# Mutating a nanobody against a Burkholderia DNA-binding protein

The target is a DNA-binding protein from the Burkholderia cepacia complex, possibly a single domain of it: MKTHLIPTLHSEPIMTTTDVCQTLGFTVSANLLRSLGTKPIAVTRNATYWRAADFPAICHSIARRLEKLAETTTTAAAPA

The starting binder is a nanobody (VHH): EVQLVESGGGLVQTGGSLRLSCTASGSISSFDFIGWYRQVPGTQYELVAGILRNGIKIYEDSVKGRFTISRDNAKNTLYLQMNSLKPEDTGMYYCAGAIFSRRRISWGQGTQVTVSS

Predicted starting complex, target first:
């Protein structure tokens, strides 16, 4: 009987930038994601592809950018 | 699921050459993209070179002019000829193939390349 743990999958899911945007619920560019430190797994003329496993890191990088902006912004925006 | 098996790694001196091979259990032409990635433990994978289904070859800037990717569809084999090797090229080299419509990338087990100074 095989266990539920199959630890060495030789394939993994990938996402287009459109897939990432759909999962986030808002639009980001591939250039923004690169500038925040995530490396795409593949780039074609039609799309940029990301590892699905990198999605949490993508989220963290966006959150860190937003926190930094909130710290340095002098606008009269309400605090969180 | 197509399995990929790399070979050809080893220890080589700076300035030396190696040829990596990657053999597929199924048709290599089924991939929209197939290429070589490398990793030093504890770092992210880095694309080294790839071939798109339409034959366009892509190289990382640091290997352009030194590495040549090629494929032989009849033998289901992808090659990476690595010339003028540098210590910076040291790492585990992985063959990987992607089928974009299925949102999947498949990896081989890797072959170690070590370039001594």
């Amino acid at each position: 009987m095989k266990t539920h743990l199959i630890p060495t999958l030789h394939s993994e899911p990938i996402m287009t930038t459109t897939d990432v945007c759909q999962t986030l619920g808002f639009t980001v560019s591939a250039n923004l994601l690169r500038s925040l430190g995530t490396k795409p797994i593949a780039v074609t003329r039609n799309a940029t592809y990301w590892r699905a496993a990198d999605f949490p890191a993508i989220c963290h990088s966006i959150a860190r950018r937003l926190e930094k902006l909130a710290e340095t912004t002098t606008t009269a925006a309400a605090p969180a | 699921e197509v399995q990929l098996v790399e070979s050809g790694g080893g220890l080589v001196q700076t300035g030396g050459s190696l040829r990596l091979s990657c053999t597929a259990s199924g048709s290599i032409s089924s991939f929209d993209f197939i290429g070589w990635y490398r990793q030093v433990p504890g770092t992210q994978y880095e694309l080294v070179a790839g071939i798109l289904r339409n034959g366009i070859k892509i190289y990382e800037d640091s290997v352009k002019g030194r590495f040549t990717i090629s494929r032989d569809n009849a033998k289901n084999t992808l090659y990476l000829q690595m010339n003028s090797l540098k210590p910076e090229d040291t790492g585990m080299y992985y063959c990987a193939g992607a089928i974009f419509s299925r949102r999947r990338i498949s990896w081989g087990q890797g072959t170690q390349v070590t370039v001594s100074s």

Residues are numbered sequentially along each chain, without an antibody numbering scheme. All structures and effects described here are computed, and none is measured.

The site centers on the target's stretch from His10 to Ile14. The binder's CDR3 runs alongside it, with Arg103, Ile105 and the adjoining framework residue Trp107 pairing backbone to backbone with target Ile14, Glu12 and His10, respectively. Binder Arg103 also forms a salt bridge with target Asp19, while binder Glu1 and Arg104 hydrogen-bond to target Ser11. Nearby, binder Tyr37 meets target Ile41, and binder Phe100 rests against target Ile14, Ala42, Thr44 and Tyr49.

Every mutation is in the binder, and each variant is built on and compared with the baseline, the best design so far.

## I105T

Carrying I105T, the modelled complex appears far less stable than the baseline. Besides its backbone hydrogen bond, Ile105 packs against target Glu12 and Ile14. Threonine keeps the branched shape but is smaller and polar, and the variant finds no reliable pose. The position probably needs isoleucine's hydrophobic surface, and Ile105 stays.

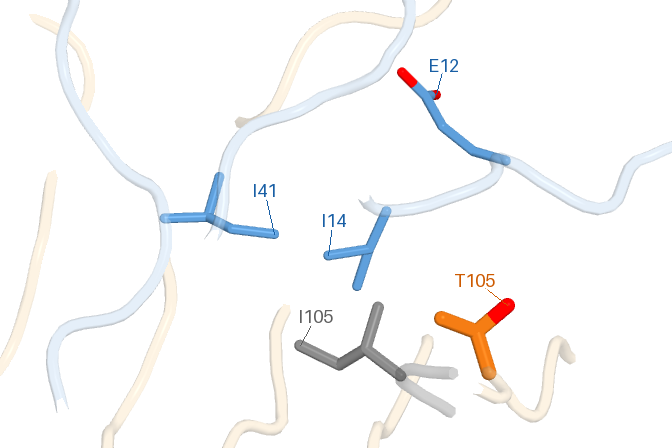
I105T beside target Glu12, Ile14 and Ile41, with the old side chain gray, the new one orange and target residues blue. Throughout, dashed lines are the polar contacts of just the one model drawn; a bond that most other predictions lack is treated as absent in the text.

## G55R

The predicted effect of G55R on binding is favorable. Neither glycine nor arginine at this CDR2 position makes lasting contact with the target. Elsewhere, framework Gln44 gains a hydrogen bond to the backbone of target Lys39, so the benefit may be indirect. G55R joins the baseline.

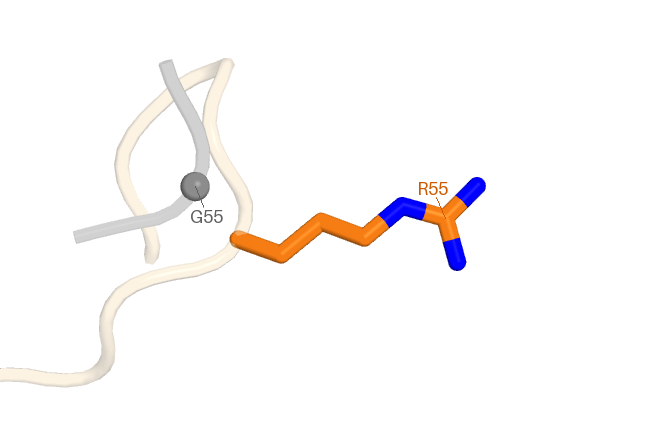
G55R, with no target residue near enough to draw.

## F100S/R103K/R104P

The binder bearing F100S/R103K/R104P is predicted to underperform the baseline by a wide margin, with no dependable placement on the target. Serine removes the ring that lies against target Ala42, Thr44 and Tyr49. Lysine keeps the charge facing target Asp19, but proline lacks arginine's hydrogen-bond donors and constrains the backbone. The three effects cannot be separated here, and the variant is dropped.

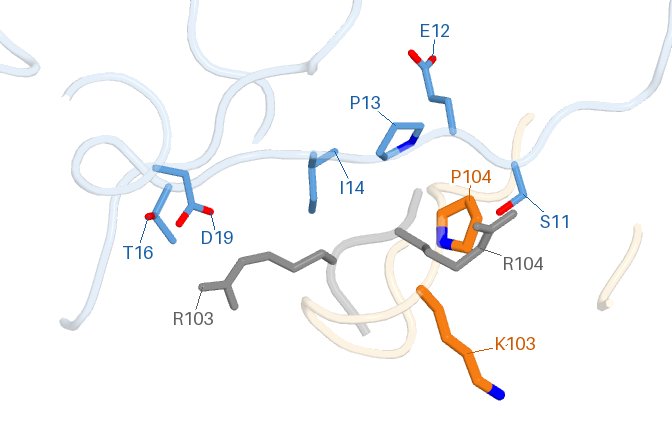
R104P and R103K laid onto the earlier pose, with target Ser11 to Ile14, Thr16 and Asp19.

## R104Y

With R104Y in place, the binder is expected to hold the target more loosely. Arg104 hydrogen-bonds to target Ser11, including its backbone, whereas tyrosine only grazes Ser11 through Ile14. Binder Ser106 picks up a hydrogen bond to target Ser11, apparently too little to compensate. Arg104 is retained.

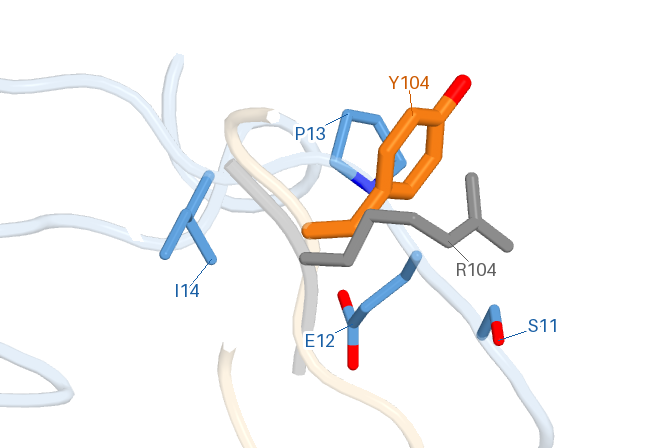
R104Y next to target Ser11, Glu12, Pro13 and Ile14.

## R103Q

For engagement of the target, R103Q is a large predicted loss. Arg103 lies against target Ile14 and pairs its positive charge with target Asp19. Glutamine could still make the backbone hydrogen bond, but it is shorter and neutral, and the binder no longer docks convincingly. This suggests that the salt bridge helps anchor CDR3, and the baseline stands.

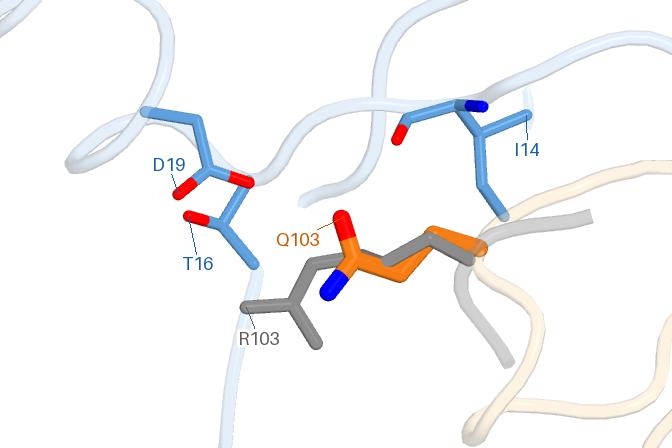
R103Q laid onto the earlier pose, with target Ile14, Thr16 and Asp19.

## I58F

With I58F, the modelled binder appears to bind about as tightly as before. Ile58 in CDR2 only brushes target Val43, and phenylalanine finds no stable contact. Binder Phe33 gains packing on target Ala42, while binder Gln44 loses its bond to target Lys39. These changes may offset each other, and I58F is not kept.

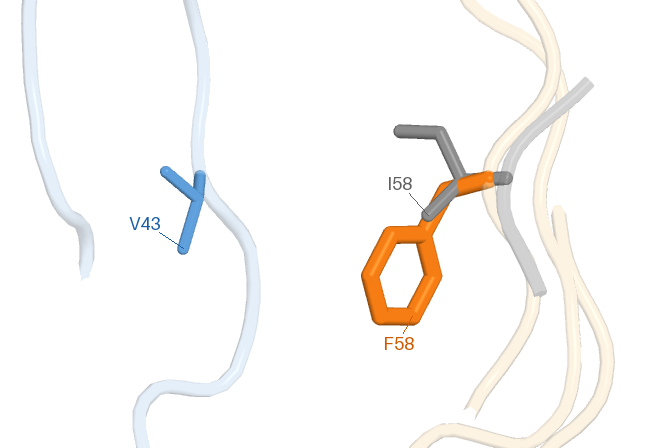
I58F near target Val43.

## R102L

Carrying R102L, the complex is predicted to be more stable than the baseline. Although position 102 is in CDR3, neither side chain engages the target consistently. Binder Phe33 now packs on target Ala42, but that also happened with I58F to no net benefit, so the contacts leave the gain largely unexplained. R102L is carried forward.

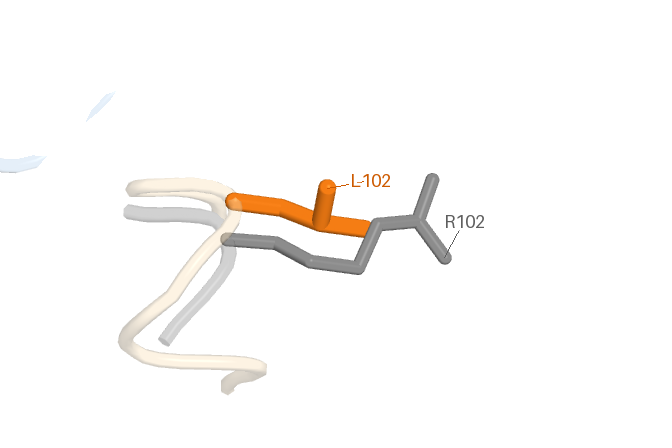
R102L, with no target residue within drawing range.

## I58S/F100M/I105G

The computed effect of I58S/F100M/I105G is strongly unfavorable, and no credible pose emerges. Serine replaces a marginal contact, methionine replaces the ring against target Thr44 and Tyr49, and glycine removes the side chain that packs on target Glu12 and Ile14. Given I105T, glycine is a plausible cause, though it is not isolated. The baseline is unchanged.

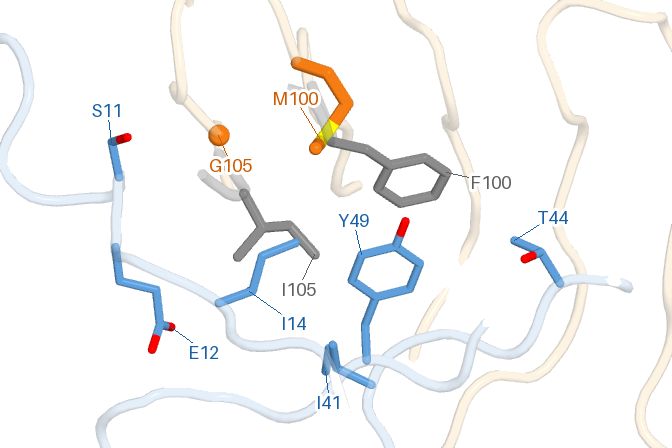
F100M and I105G laid onto the earlier pose, with target residues including Glu12, Ile14, Thr44 and Tyr49.

## I105S

The binder bearing I105S falls far below the baseline in the predictions. Serine offers little nonpolar surface to target Glu12 and Ile14, and the binder again fails to settle on the site. Serine and threonine can both make backbone hydrogen bonds, so the missing ingredient is probably side-chain packing. Ile105 remains.

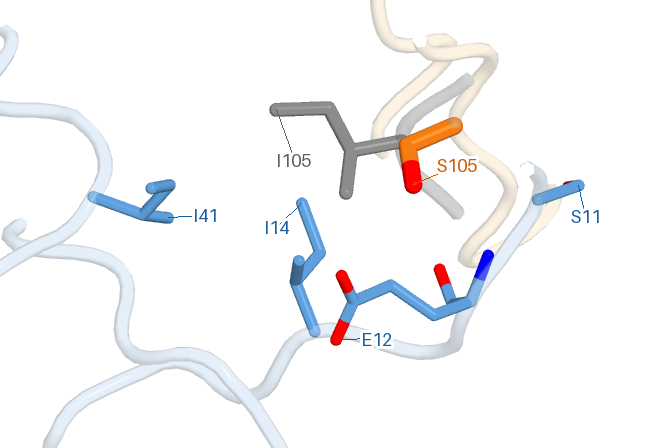
I105S laid onto the earlier pose, with target Ser11, Glu12, Ile14 and Ile41.

## A98P

Once A98P is introduced, predicted binding loosens. Alanine and proline at this CDR3 position both make only glancing contact with target Ile14, so contacts do not account for the difference. Proline may restrict the base of the loop without adding useful packing. It is set aside.

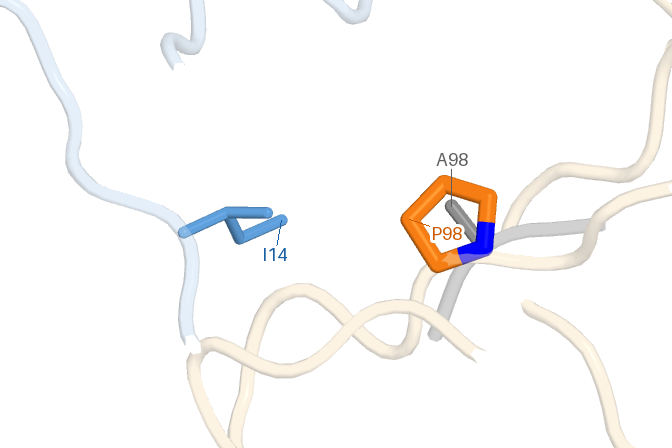
A98P near target Ile14.

## F33Y

The modelled outcome of F33Y is a large loss. Phe33 in CDR1 packs on target Ala42, while tyrosine gives up that contact and just skims target Ile41. Binder Leu52 gains packing on target Thr44, but binder Gln44 loses its bonds to the backbones of target Gly37 and Lys39, and Arg103 stops packing on target Ile14. The added hydroxyl may fit poorly here and disturb how the binder sits. F33Y is discarded.

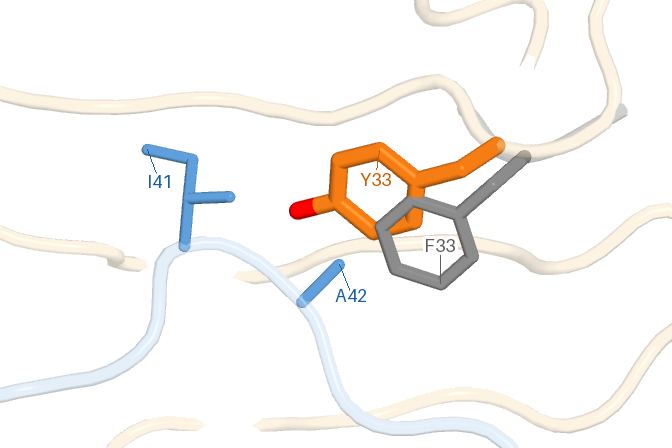
F33Y beside target Ile41 and Ala42.

## F100W/R103D/R104N

With F100W/R103D/R104N, the binder is predicted to bind much less tightly and has no well-defined pose. Tryptophan enlarges the ring against target Thr44 and Tyr49, aspartate sets a negative charge opposite target Asp19, and asparagine shortens the side chain that reaches target Ser11. Charge repulsion would fit the R103Q result, but any of the three may contribute. None is kept.

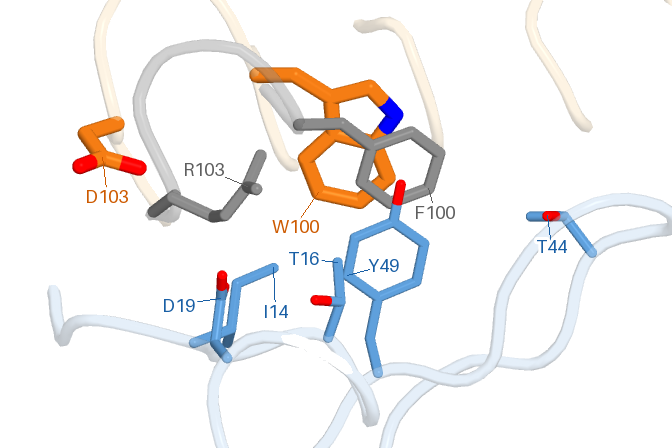
F100W and R103D laid onto the earlier pose, with target Ile14, Thr16, Asp19, Thr44 and Tyr49.

## F100I/I105Y/S106L

Carrying F100I/I105Y/S106L, the computed complex looks far less stable, and its geometry is uncertain. Isoleucine removes the ring at 100, tyrosine puts a bulky one where Ile105 meets target Glu12 and Ile14, and leucine replaces a serine in light contact with target His10 and Ser11. Crowding at 105 is one possibility, untested alone in this variant. The baseline holds.

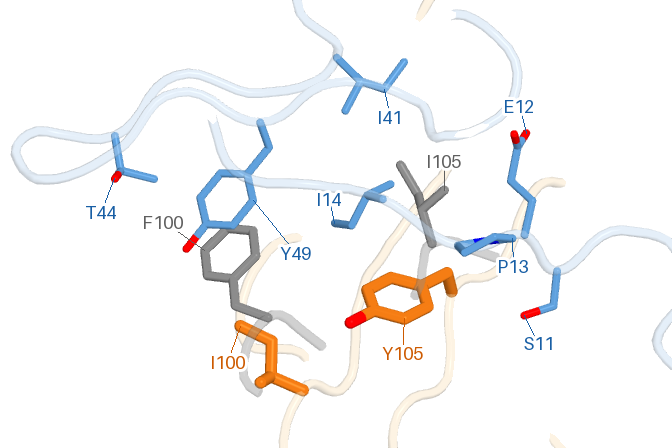
I105Y and F100I laid onto the earlier pose, with target residues including Glu12, Ile14, Ile41, Thr44 and Tyr49.

## F100S

The predicted effect of F100S is roughly neutral. Serine gives up phenylalanine's packing on target Thr44 but stays against target Tyr49 and hydrogen-bonds to it. The pose shifts: binder Leu52 now packs on Thr44, binder Gln44 loses its bonds to target Gly37 and Lys39, and Arg103 loses its packing on target Ile14.

The ring thus seems replaceable, and F100S alone is unlikely to explain the collapse of F100S/R103K/R104P. Without a gain, the baseline keeps Phe100.

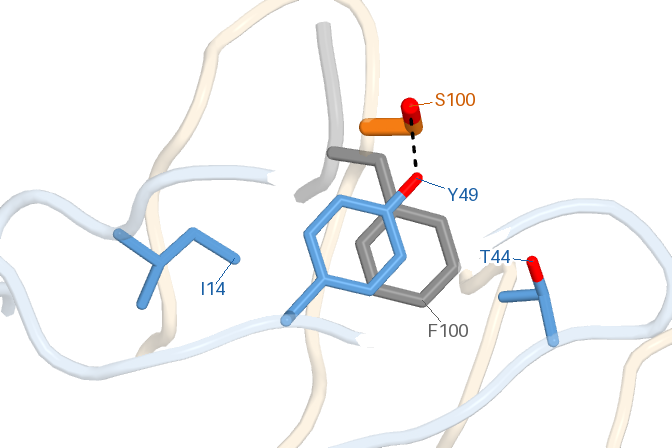
F100S with target Ile14, Thr44 and Tyr49.

## L52V/F100I/R103K

The binder bearing L52V/F100I/R103K is predicted to perform far worse than the baseline. Yet Val52 in CDR2 packs on target Thr44, Ile100 still meets target Thr44 and Tyr49, and Lys103 keeps the backbone bond and salt bridge. Position 103 loses its packing on target Ile14, and binder Gln44 its bonds to target Gly37 and Lys39. F100S sheds those same contacts without net cost, so they do not fully explain the drop. The variant is not kept.

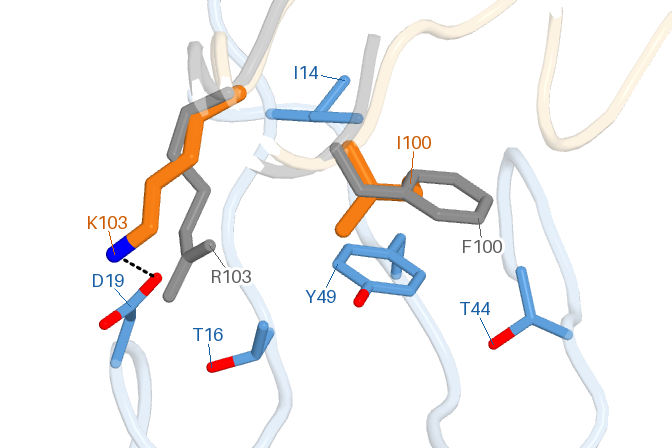
R103K and F100I with target Ile14, Thr16, Asp19, Thr44 and Tyr49.

## A98I

With A98I in place, the binder is expected to grip the target more tightly. Where alanine hardly reaches target Ile14, isoleucine packs against it. Extending this hydrophobic contact, which proline did not do, plausibly outweighs the loss of binder Phe33's packing on target Ala42. A98I enters the baseline.

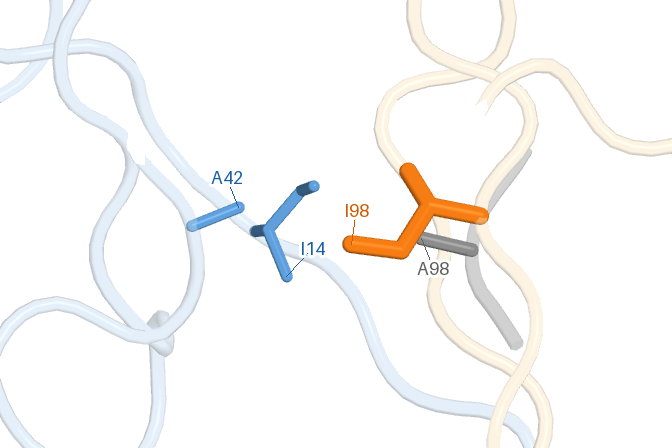
A98I beside target Ile14 and Ala42.

## F33L/R53N/R103K

For target engagement, F33L/R53N/R103K is a predicted improvement. Leu33 lightly touches target Ala42, where Phe33 no longer has a lasting contact, and position 53 in CDR2 has none before or after. Lys103 preserves the backbone bond to target Ile14 and the salt bridge to Asp19, and restores packing on Ile14 that Arg103 lacks in this baseline. Framework Val40 also gains packing on target Lys39.

No single mutation can take the credit, but lysine is evidently compatible with position 103 in this setting. All three are carried forward.

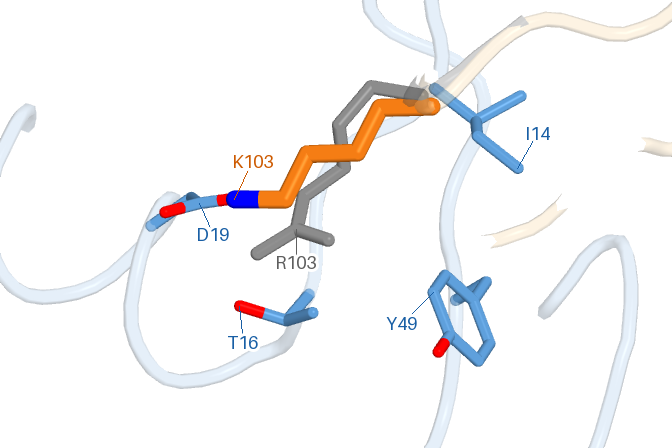
R103K with target Ile14, Thr16, Asp19 and Tyr49.

## I105W

With I105W, the modelled binder appears to bind far less tightly. Ile105 now nestles among target Glu12, Ile14 and Ile41, and tryptophan leaves the binder without a trustworthy pose. Since smaller polar residues also fare badly, the position seems to require the right size and shape as well as hydrophobicity. Ile105 stays.

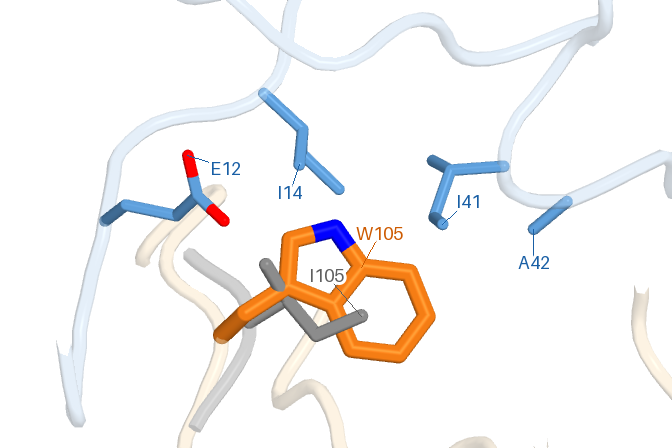
I105W laid onto the earlier pose, with target Glu12, Ile14, Ile41 and Ala42.

## R104F

Carrying R104F, the complex is predicted to be less stable than the baseline. Phenylalanine packs along target Ser11, Glu12 and Pro13 but cannot reproduce arginine's hydrogen bonds to Ser11. As with R104Y, binder Ser106 bonds to that residue instead, and the result still falls short. Arginine's polar contacts seem to matter more here than aromatic packing, so it is retained.

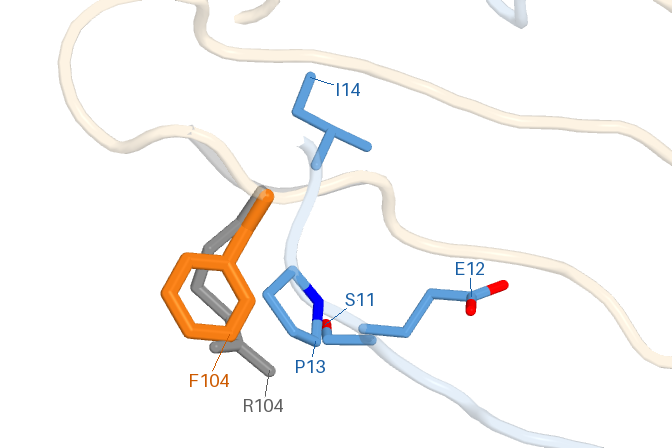
R104F next to target Ser11, Glu12, Pro13 and Ile14.

## The final design

The best design overall carries F33L/R53N/G55R/A98I/R102L/R103K: EVQLVESGGGLVQTGGSLRLSCTASGSISSFDLIGWYRQVPGTQYELVAGILNNRIKIYEDSVKGRFTISRDNAKNTLYLQMNSLKPEDTGMYYCAGIIFSLKRISWGQGTQVTVSS

It is predicted to bind far better than the starting nanobody, with a confidently modelled interface.

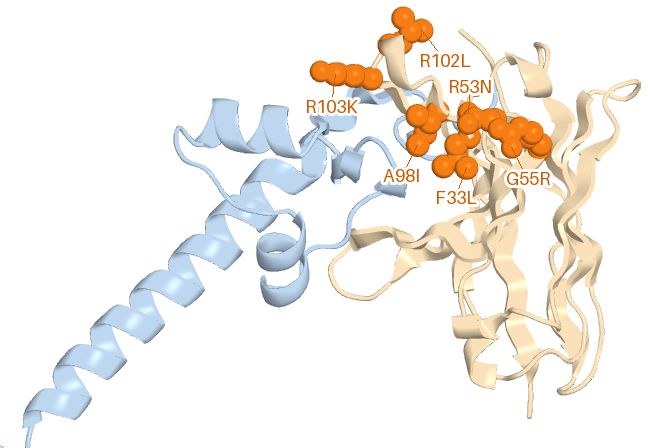
The whole final complex, with the target pale blue, the binder pale orange and the side chains that differ from the start as orange spheres.

## What this target wants

The predictions favor a binder whose residues 103, 105 and 107 pair backbone to backbone with target Ile14, Glu12 and His10. Along this stretch they favor a long, positively charged side chain at 103 for target Asp19, arginine at 104 for target Ser11, and isoleucine at 105 among target Glu12, Ile14 and Ile41. Isoleucine at 98 adds packing on target Ile14. Position 100 appears more accommodating, with phenylalanine and serine about equal.

The framework supplies much of the remaining modelled interface, although these positions are never varied. Binder Tyr37 and Trp107 pack on target Ile41, Val40 on Lys39 and Tyr45 on Arg51, while binder Gln44 hydrogen-bonds to the backbones of target Gly37 and Lys39. Arg55 and Leu102 are also favored despite making no lasting contact themselves.

The predictions argue against small polar or bulky aromatic residues at 105, loss of the positive charge at 103, aromatic replacements at 104, proline at 98 and tyrosine at 33.